A binder for this site on bacterial glycerol-3-phosphate cytidylyltransferase has to satisfy two kinds of chemistry at once. Tryptophans and phenylalanines offer nonpolar surface to cover, while nearby histidines, charged side chains and backbone groups need polar partners to replace any water that is displaced. The binder here is a nanobody, numbered sequentially along its chain rather than by an antibody scheme. All structures are predicted, and every verdict on binding is computed from them, not measured.

Target sequence: MEKVITYGTFDLLHWGHIRLLERARALGDHLTVVLSTDEFNKLKGKEAFHNFEQRKYLLEAIKHVDVVIPETAWDQKITDIQSNEINIFVMGDDWEGQFDFLTPYCDVCYLERTKDISTTYIKEQLAQA

Starting nanobody: QVQLVESGGGLVQAGGSLRLSCTASGYTGIFAPMAWYRQAPGKERELVAAIFPEGGTNYADSVKGRFTISRDNTKNTVSLQMDSLKPEDTAVYYCNAKSPSLSSPSPEEFWGQGTQVTVSS

The predicted pose of the binder on its target:
Amino acid sequence: MEKVITYGTFDLLHWGHIRLLERARALGDHLTVVLSTDEFNKLKGKEAFHNFEQRKYLLEAIKHVDVVIPETAWDQKITDIQSNEINIFVMGDDWEGQFDFLTPYCDVCYLERTKDISTTYIKEQLAQA
Amino acid sequence: QVQLVESGGGLVQAGGSLRLSCTASGYTGIFAPMAWYRQAPGKERELVAAIFPEGGTNYADSVKGRFTISRDNTKNTVSLQMDSLKPEDTAVYYCNAKSPSLSSPSPEEFWGQGTQVTVSS
Repeated sequence: MEKVITYGTFDLLHWGHIRLLERARALGDHLTVVLSTDEFNKLKGKEAFHNFEQRKYLLEAIKHVDVVIPETAWDQKITDIQSNEINIFVMGDDWEGQFDFLTPYCDVCYLERTKDISTTYIKEQLAQA
Repeated sequence: QVQLVESGGGLVQAGGSLRLSCTASGYTGIFAPMAWYRQAPGKERELVAAIFPEGGTNYADSVKGRFTISRDNTKNTVSLQMDSLKPEDTAVYYCNAKSPSLSSPSPEEFWGQGTQVTVSS
């Protein structure tokens, strides 16, 4: 069994998120998504449109996602990998190299982004209404 | 508007030391990683070192044991202590900061203008 993990906030889900999750799931047999809590986002200087429970509910409806767990701290990745017996850590390739400190614990994979999708554009259109 | 301003570059003899500093302004949160990259003429930009808010660090193999990255989260400042410098370390060094996006898998990313480090033999 090849278990995959990925991290994010996943606010205002769009098909680019779905494509990333599909590709992450395809690397293995089981995908864990670690979802930033509202409190953790506040530490990052950000506030999501949907709260944690709403974002979790949406993610759990996606067929590519097997389990959702909370991200509450900067330093939980090694513990998450070990506790969930993760084989593959995956993020988008804009993060290339940044998580290589995880290579002693599991495989680290960076996925190329799906073009032509911007949540910023969506938010800007909504703000104009 | 987020601005990253580097300082501390210059000319130094091989075996010498330099300390680079970068301060971010215009950002109200804590950047997920802050990092130093470098680019020598005719070469691709490469990661030198990165540091996460909790102190987790990554170093390029070529600088391990010689360079030390540190950060001050209250000031959004990252520093790079460069010891035992070699001519191969000659490059423009760029400060980088990333902030995870709420709704995009791609982070928001910010770059400084760069500071020259020249190591003479």

In the starting model, the binder's CDR3 runs along the target's Thr9 to His17 stretch and against Trp95. CDR1 and CDR2 share the target's Trp74, and CDR2 also covers Gln98, Phe99 and Phe101.

The first variant combines L102V, P105D and P107K in CDR3, and predicted binding is reduced. In the starting design, the binder's Leu102 rests against the target's Thr9 and Lys46 to Ala48, Pro105 against His17 and Leu20, and Pro107 against Asp94 and Trp95. The variant has no reliable pose, so its contacts are unknown. Trading two rigid, nonpolar prolines for charged residues could disturb both loop shape and packing, but no single edit can be blamed.

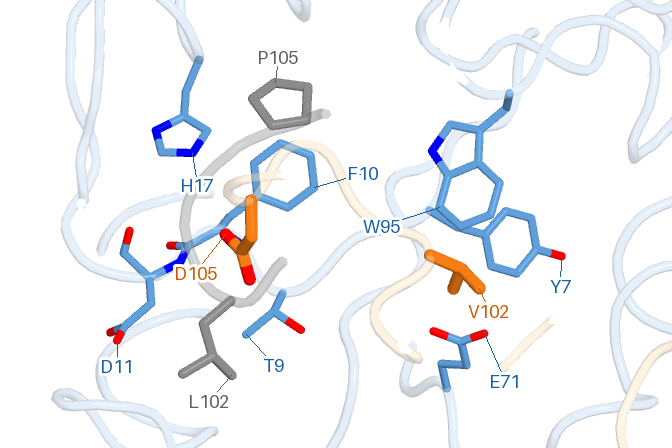
L102V and P105D, with the variant laid onto the earlier design's pose near the target's Thr9, Asp11, His17 and Trp95; old side chains are gray, new ones orange and target residues blue. In every panel, a dashed line is a polar contact in that particular model; the text counts only contacts that most of the models share.

I30L, L102K and S106D together also score below the starting design in the prediction. The binder's Ile30, in CDR1, originally touches the target's Trp74, and Ser106 hydrogen bonds to Asp94 and Arg113. The model cannot place this variant with confidence. Possible costs are a lysine brought close to the target's Lys46 and an aspartate close to its Asp94, each pairing like charges.

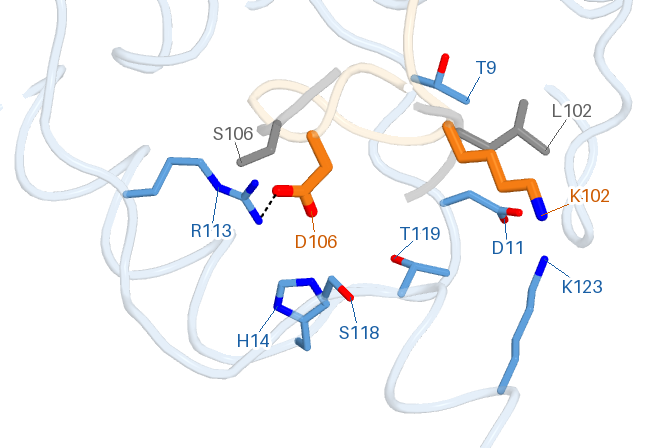
L102K and S106D, shown with the target's Thr9, Asp11, His14, Arg113 and Thr119.

The combination of I30L, F52H and P107Y is predicted to be deleterious. The binder's Phe52, in CDR2, had been lying against the target's Gln98, Phe99 and Phe101. Histidine is smaller and more polar, and tyrosine is much bulkier than the proline it replaces beside the target's Trp95. Either might matter, though no dependable pose is available to check.

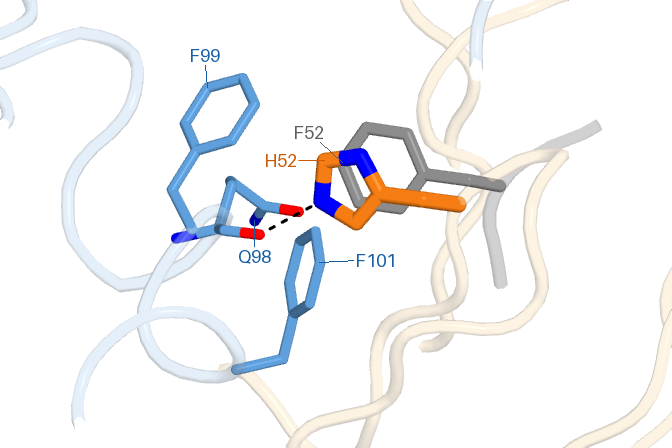
F52H beside the target's Gln98, Phe99 and Phe101.

With F52L alone, predicted affinity decreases, and the binding mode again becomes uncertain. Leucine keeps the position hydrophobic but gives up the flat ring. This suggests that the target's Phe99 and Phe101 need a partner of the right shape as well as the right polarity. The starting nanobody remains the best design so far.

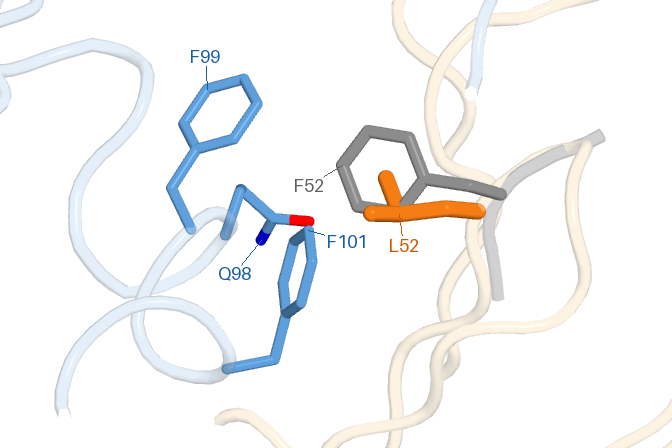
F52L with the target's Gln98, Phe99 and Phe101.

Next come P33L, S103D and P107A, and predicted binding is improved. The binder's Ser103 had reached the target's His14 and His17 through its backbone. Asp103 hydrogen bonds to both with its side chain and sits against Ser118 and Thr119. A carboxylate plausibly suits this pocket, since histidines can donate hydrogen bonds to it. In CDR1, Leu33 touches the target's Gln98, where the proline touched Trp95. Ala107 stays against Trp95 and adds a backbone hydrogen bond to Asp94.

Elsewhere, the binder's Lys98 gains a hydrogen bond to the backbone of the target's Asp94, while Ser106 loses its bonds to Asp94 and Arg113, and Asn58 loses its bond to the Phe101 backbone. The three edits share the credit and are all carried forward.

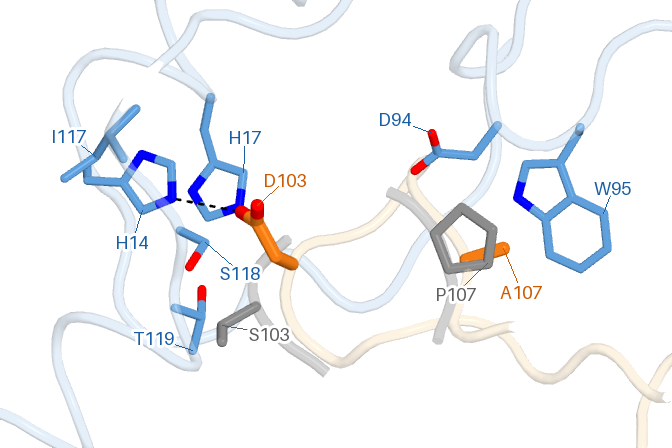
S103D and P107A among the target's His14, His17, Asp94, Trp95, Ser118 and Thr119.

Adding K98Q, P105G and A107E is expected to reduce affinity sharply. In the best design so far, the binder's Lys98 and Ala107 both lean on the target's Trp95 and hydrogen bond to Asp94, while Pro105 nestles against Phe10, Leu20 and Met91. No trustworthy complex emerges for the variant. Glycine removes the proline's packing surface, and the other two edits make the loop more negative near the target's Asp94, so several causes are plausible.

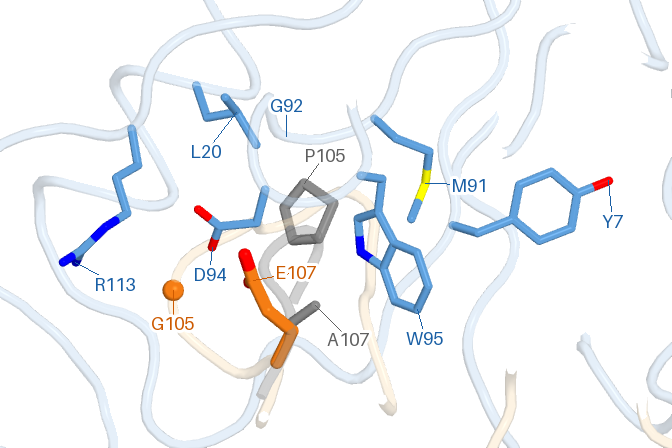
P105G and A107E, with the variant laid onto the earlier design's pose near the target's Leu20, Met91, Asp94 and Trp95.

L102F leaves predicted binding essentially unchanged. Like the leucine, the binder's Phe102 contacts the target's Thr9 and Lys46 to Ala48. It also reaches Thr119, and its backbone hydrogen bonds to His17 in place of Asp11. There appears to be room for a larger hydrophobic group, but the added contact brings no clear gain, and leucine stays.

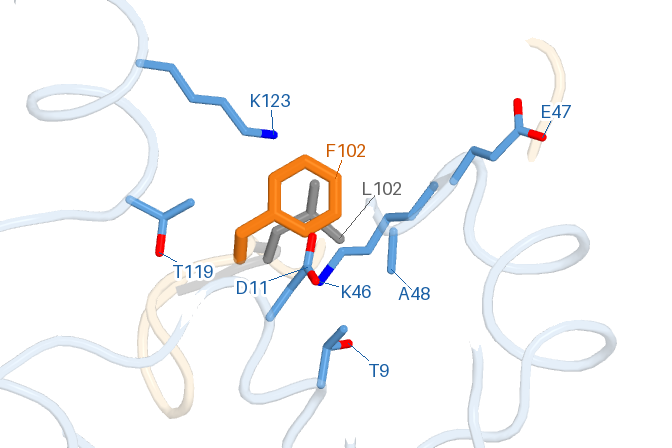
L102F with the target's Thr9, Asp11, Lys46, Glu47, Ala48 and Thr119.

With G56I, S99L and S104G, predicted affinity increases. The binder's Gly56, in CDR2, had no stable contact, whereas isoleucine reaches the target's Phe101. In CDR3, Leu99 settles against the target's Lys46, which the serine only grazed. Gly104 gives up the serine's contact with Gly8 and its hydrogen bond to the Thr9 backbone, and the neighbouring Pro105 gains a backbone bond to the target's Gly92. Added nonpolar contact and a more pliable loop may both contribute. This variant becomes the best design so far.

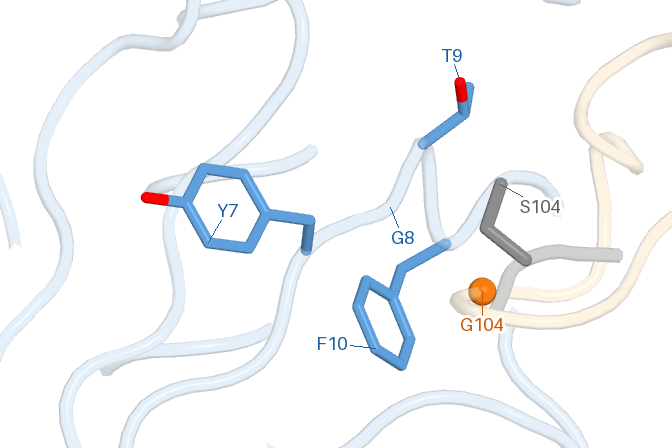
S104G next to the target's Tyr7, Gly8, Thr9 and Phe10.

P53M, I56S and E108H lower predicted affinity by a large margin. Before these edits, the binder's Pro53 lies on the target's Trp74, Ile56 lies on Phe101, and Glu108 forms a salt bridge with Lys46. All three interactions are put at risk, and with the variant's placement unresolved, their costs cannot be separated.

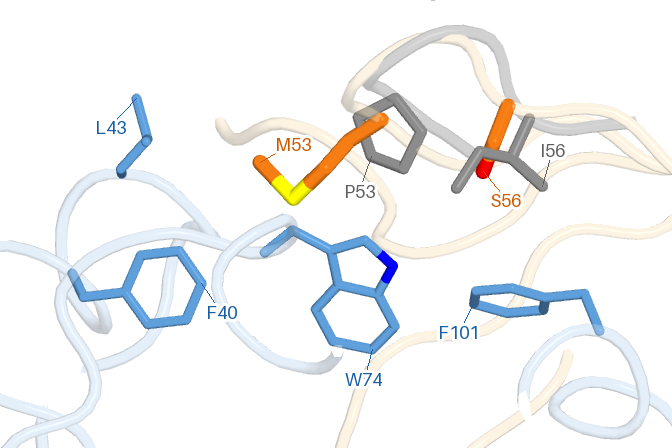
P53M and I56S, shown with the target's Phe40, Leu43, Trp74 and Phe101.

F31I, in CDR1, is predicted to be beneficial and is kept. The binder's Phe31 only brushed the target's Trp74, and isoleucine makes no lasting contact at all. The contacts do not explain the gain, though an indirect effect on loop shape is possible.

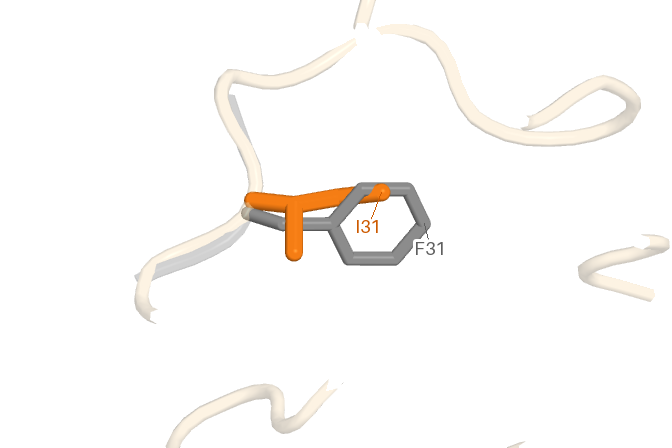
F31I, with no target residue close enough to be drawn.

A variant carrying Y27F, L33E and D103T scores far below the best design so far in the prediction. In that design, the binder's Tyr27 hydrogen bonds to the backbone of the target's Lys44, and Leu33 covers Trp95 and Gln98. Asp103 bonds to His14, His17 and Thr119 and now also forms a salt bridge with Arg113. The variant yields no credible pose. It removes the tyrosine hydroxyl, puts a charge on a packing surface and deletes the carboxylate, any of which could be costly.

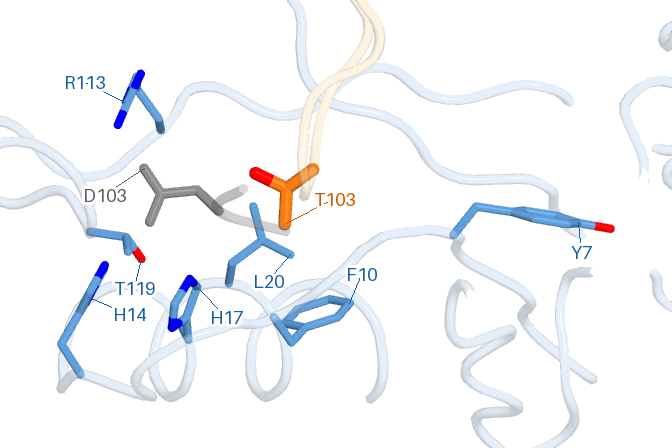
D103T, with the variant laid onto the earlier design's pose near the target's His14, His17, Arg113 and Thr119.

I56V is predicted to be neutral. The binder's valine still touches the target's Phe101, so a shorter branched hydrophobic side chain seems sufficient. Isoleucine is retained.

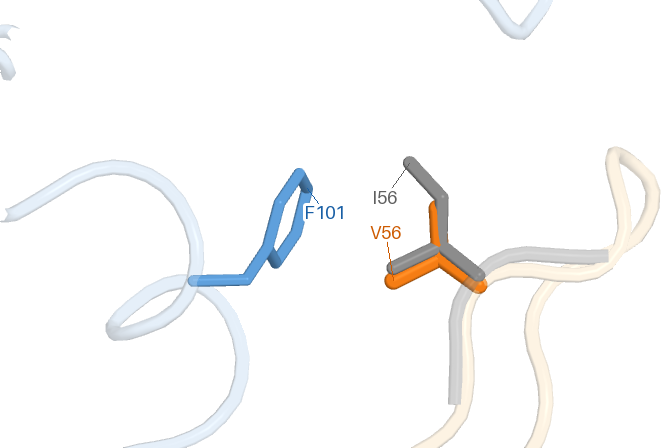
I56V beside the target's Phe101.

Under L33E, I56T and L102F, predicted binding is greatly reduced. The binder's Glu33 keeps contact with the target's Gln98 but loses Trp95. Thr56 still meets Phe101, and Phe102 touches more of the target than leucine does. Meanwhile, the binder's Asn58 loses a hydrogen bond to Gln98, and Asp103 no longer rests against Thr119. Since L102F alone was neutral in an earlier design, suspicion falls on the two polar replacements beside aromatic rings, although neither is tested alone.

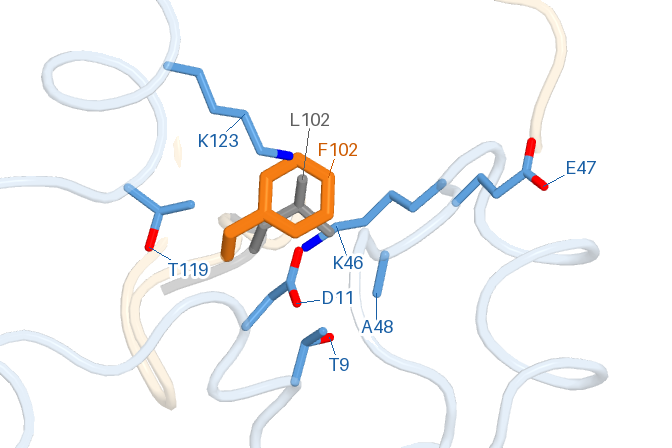
L102F among the target's Thr9, Asp11, Lys46, Glu47, Ala48 and Thr119.

E108D makes no appreciable difference to predicted affinity and is not adopted. The binder's Glu108 has already lost its salt bridge to the target's Lys46 in the best design so far, and aspartate finds no steady partner either.

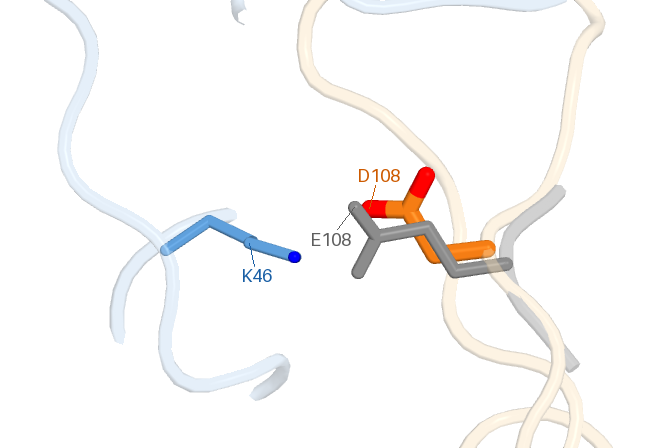
E108D and the target's Lys46.

F52Y causes a large decrease in predicted affinity. The binder's Tyr52 hydrogen bonds to the backbone of the target's Gln98 and stays on Phe101, but loses the phenylalanine's packing against Gln98 and Phe99. The binder's Asn58 also loses a hydrogen bond to Gln98, while Lys98 gains one to the target's Asp94 backbone. The new bonds apparently do not make up for the lost fit. Together with F52L, this points to a need for an unsubstituted aromatic ring.

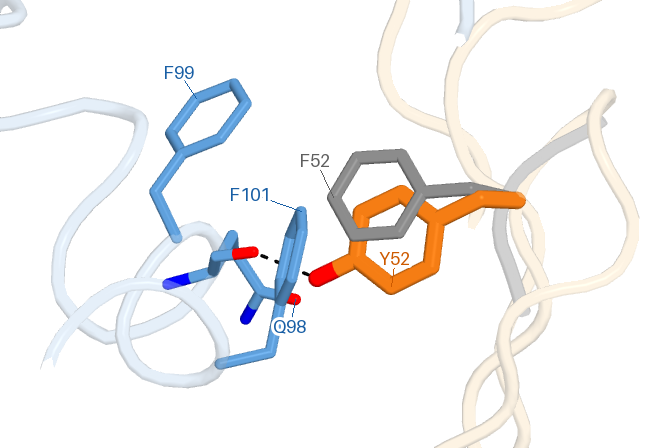
F52Y with the target's Gln98, Phe99 and Phe101.

The best design overall carries F31I, P33L, G56I, S99L, S103D, S104G and P107A. Its predicted binding is greatly improved over the start, although the modelled interface is only moderately confident.

Final nanobody: QVQLVESGGGLVQAGGSLRLSCTASGYTGIIALMAWYRQAPGKERELVAAIFPEGITNYADSVKGRFTISRDNTKNTVSLQMDSLKPEDTAVYYCNAKLPSLDGPSAEEFWGQGTQVTVSS

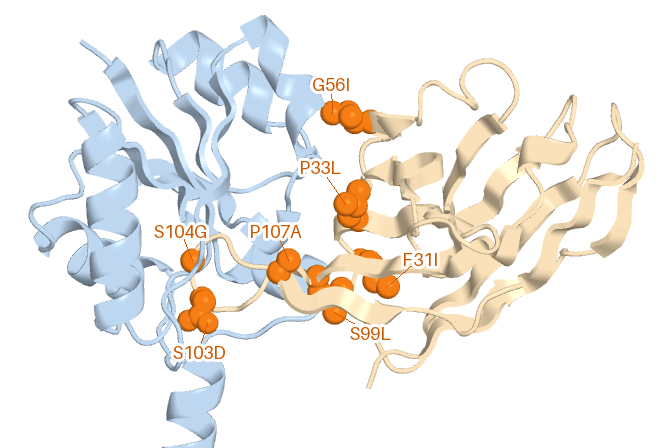
The whole final complex, with the target in pale blue, the binder in pale orange and side chains that differ from the start as orange spheres.

The predictions favor nonpolar cover for this target's aromatic rings and polar partners for its histidine pocket. The clearest preference is phenylalanine at binder position 52, against the target's Phe99 and Phe101. Position 56 accepts isoleucine or valine, and position 102 accepts leucine or phenylalanine. Isoleucine is favored over phenylalanine at 31 for reasons the contacts leave open, and the two acids are interchangeable at 108.

On evidence from combined edits only, the predictions also favor aspartate at binder position 103, facing the target's His14, His17 and Arg113, and proline at 105, against Phe10, Leu20 and Met91. The same holds for the binder's Leu33, Lys98 and Ala107 around the target's Trp95, Pro53 on Trp74, and Leu99 and Gly104 in CDR3. They argue against leucine or tyrosine at 52 and, more tentatively, against charged side chains at 33, 102, 105 and 107.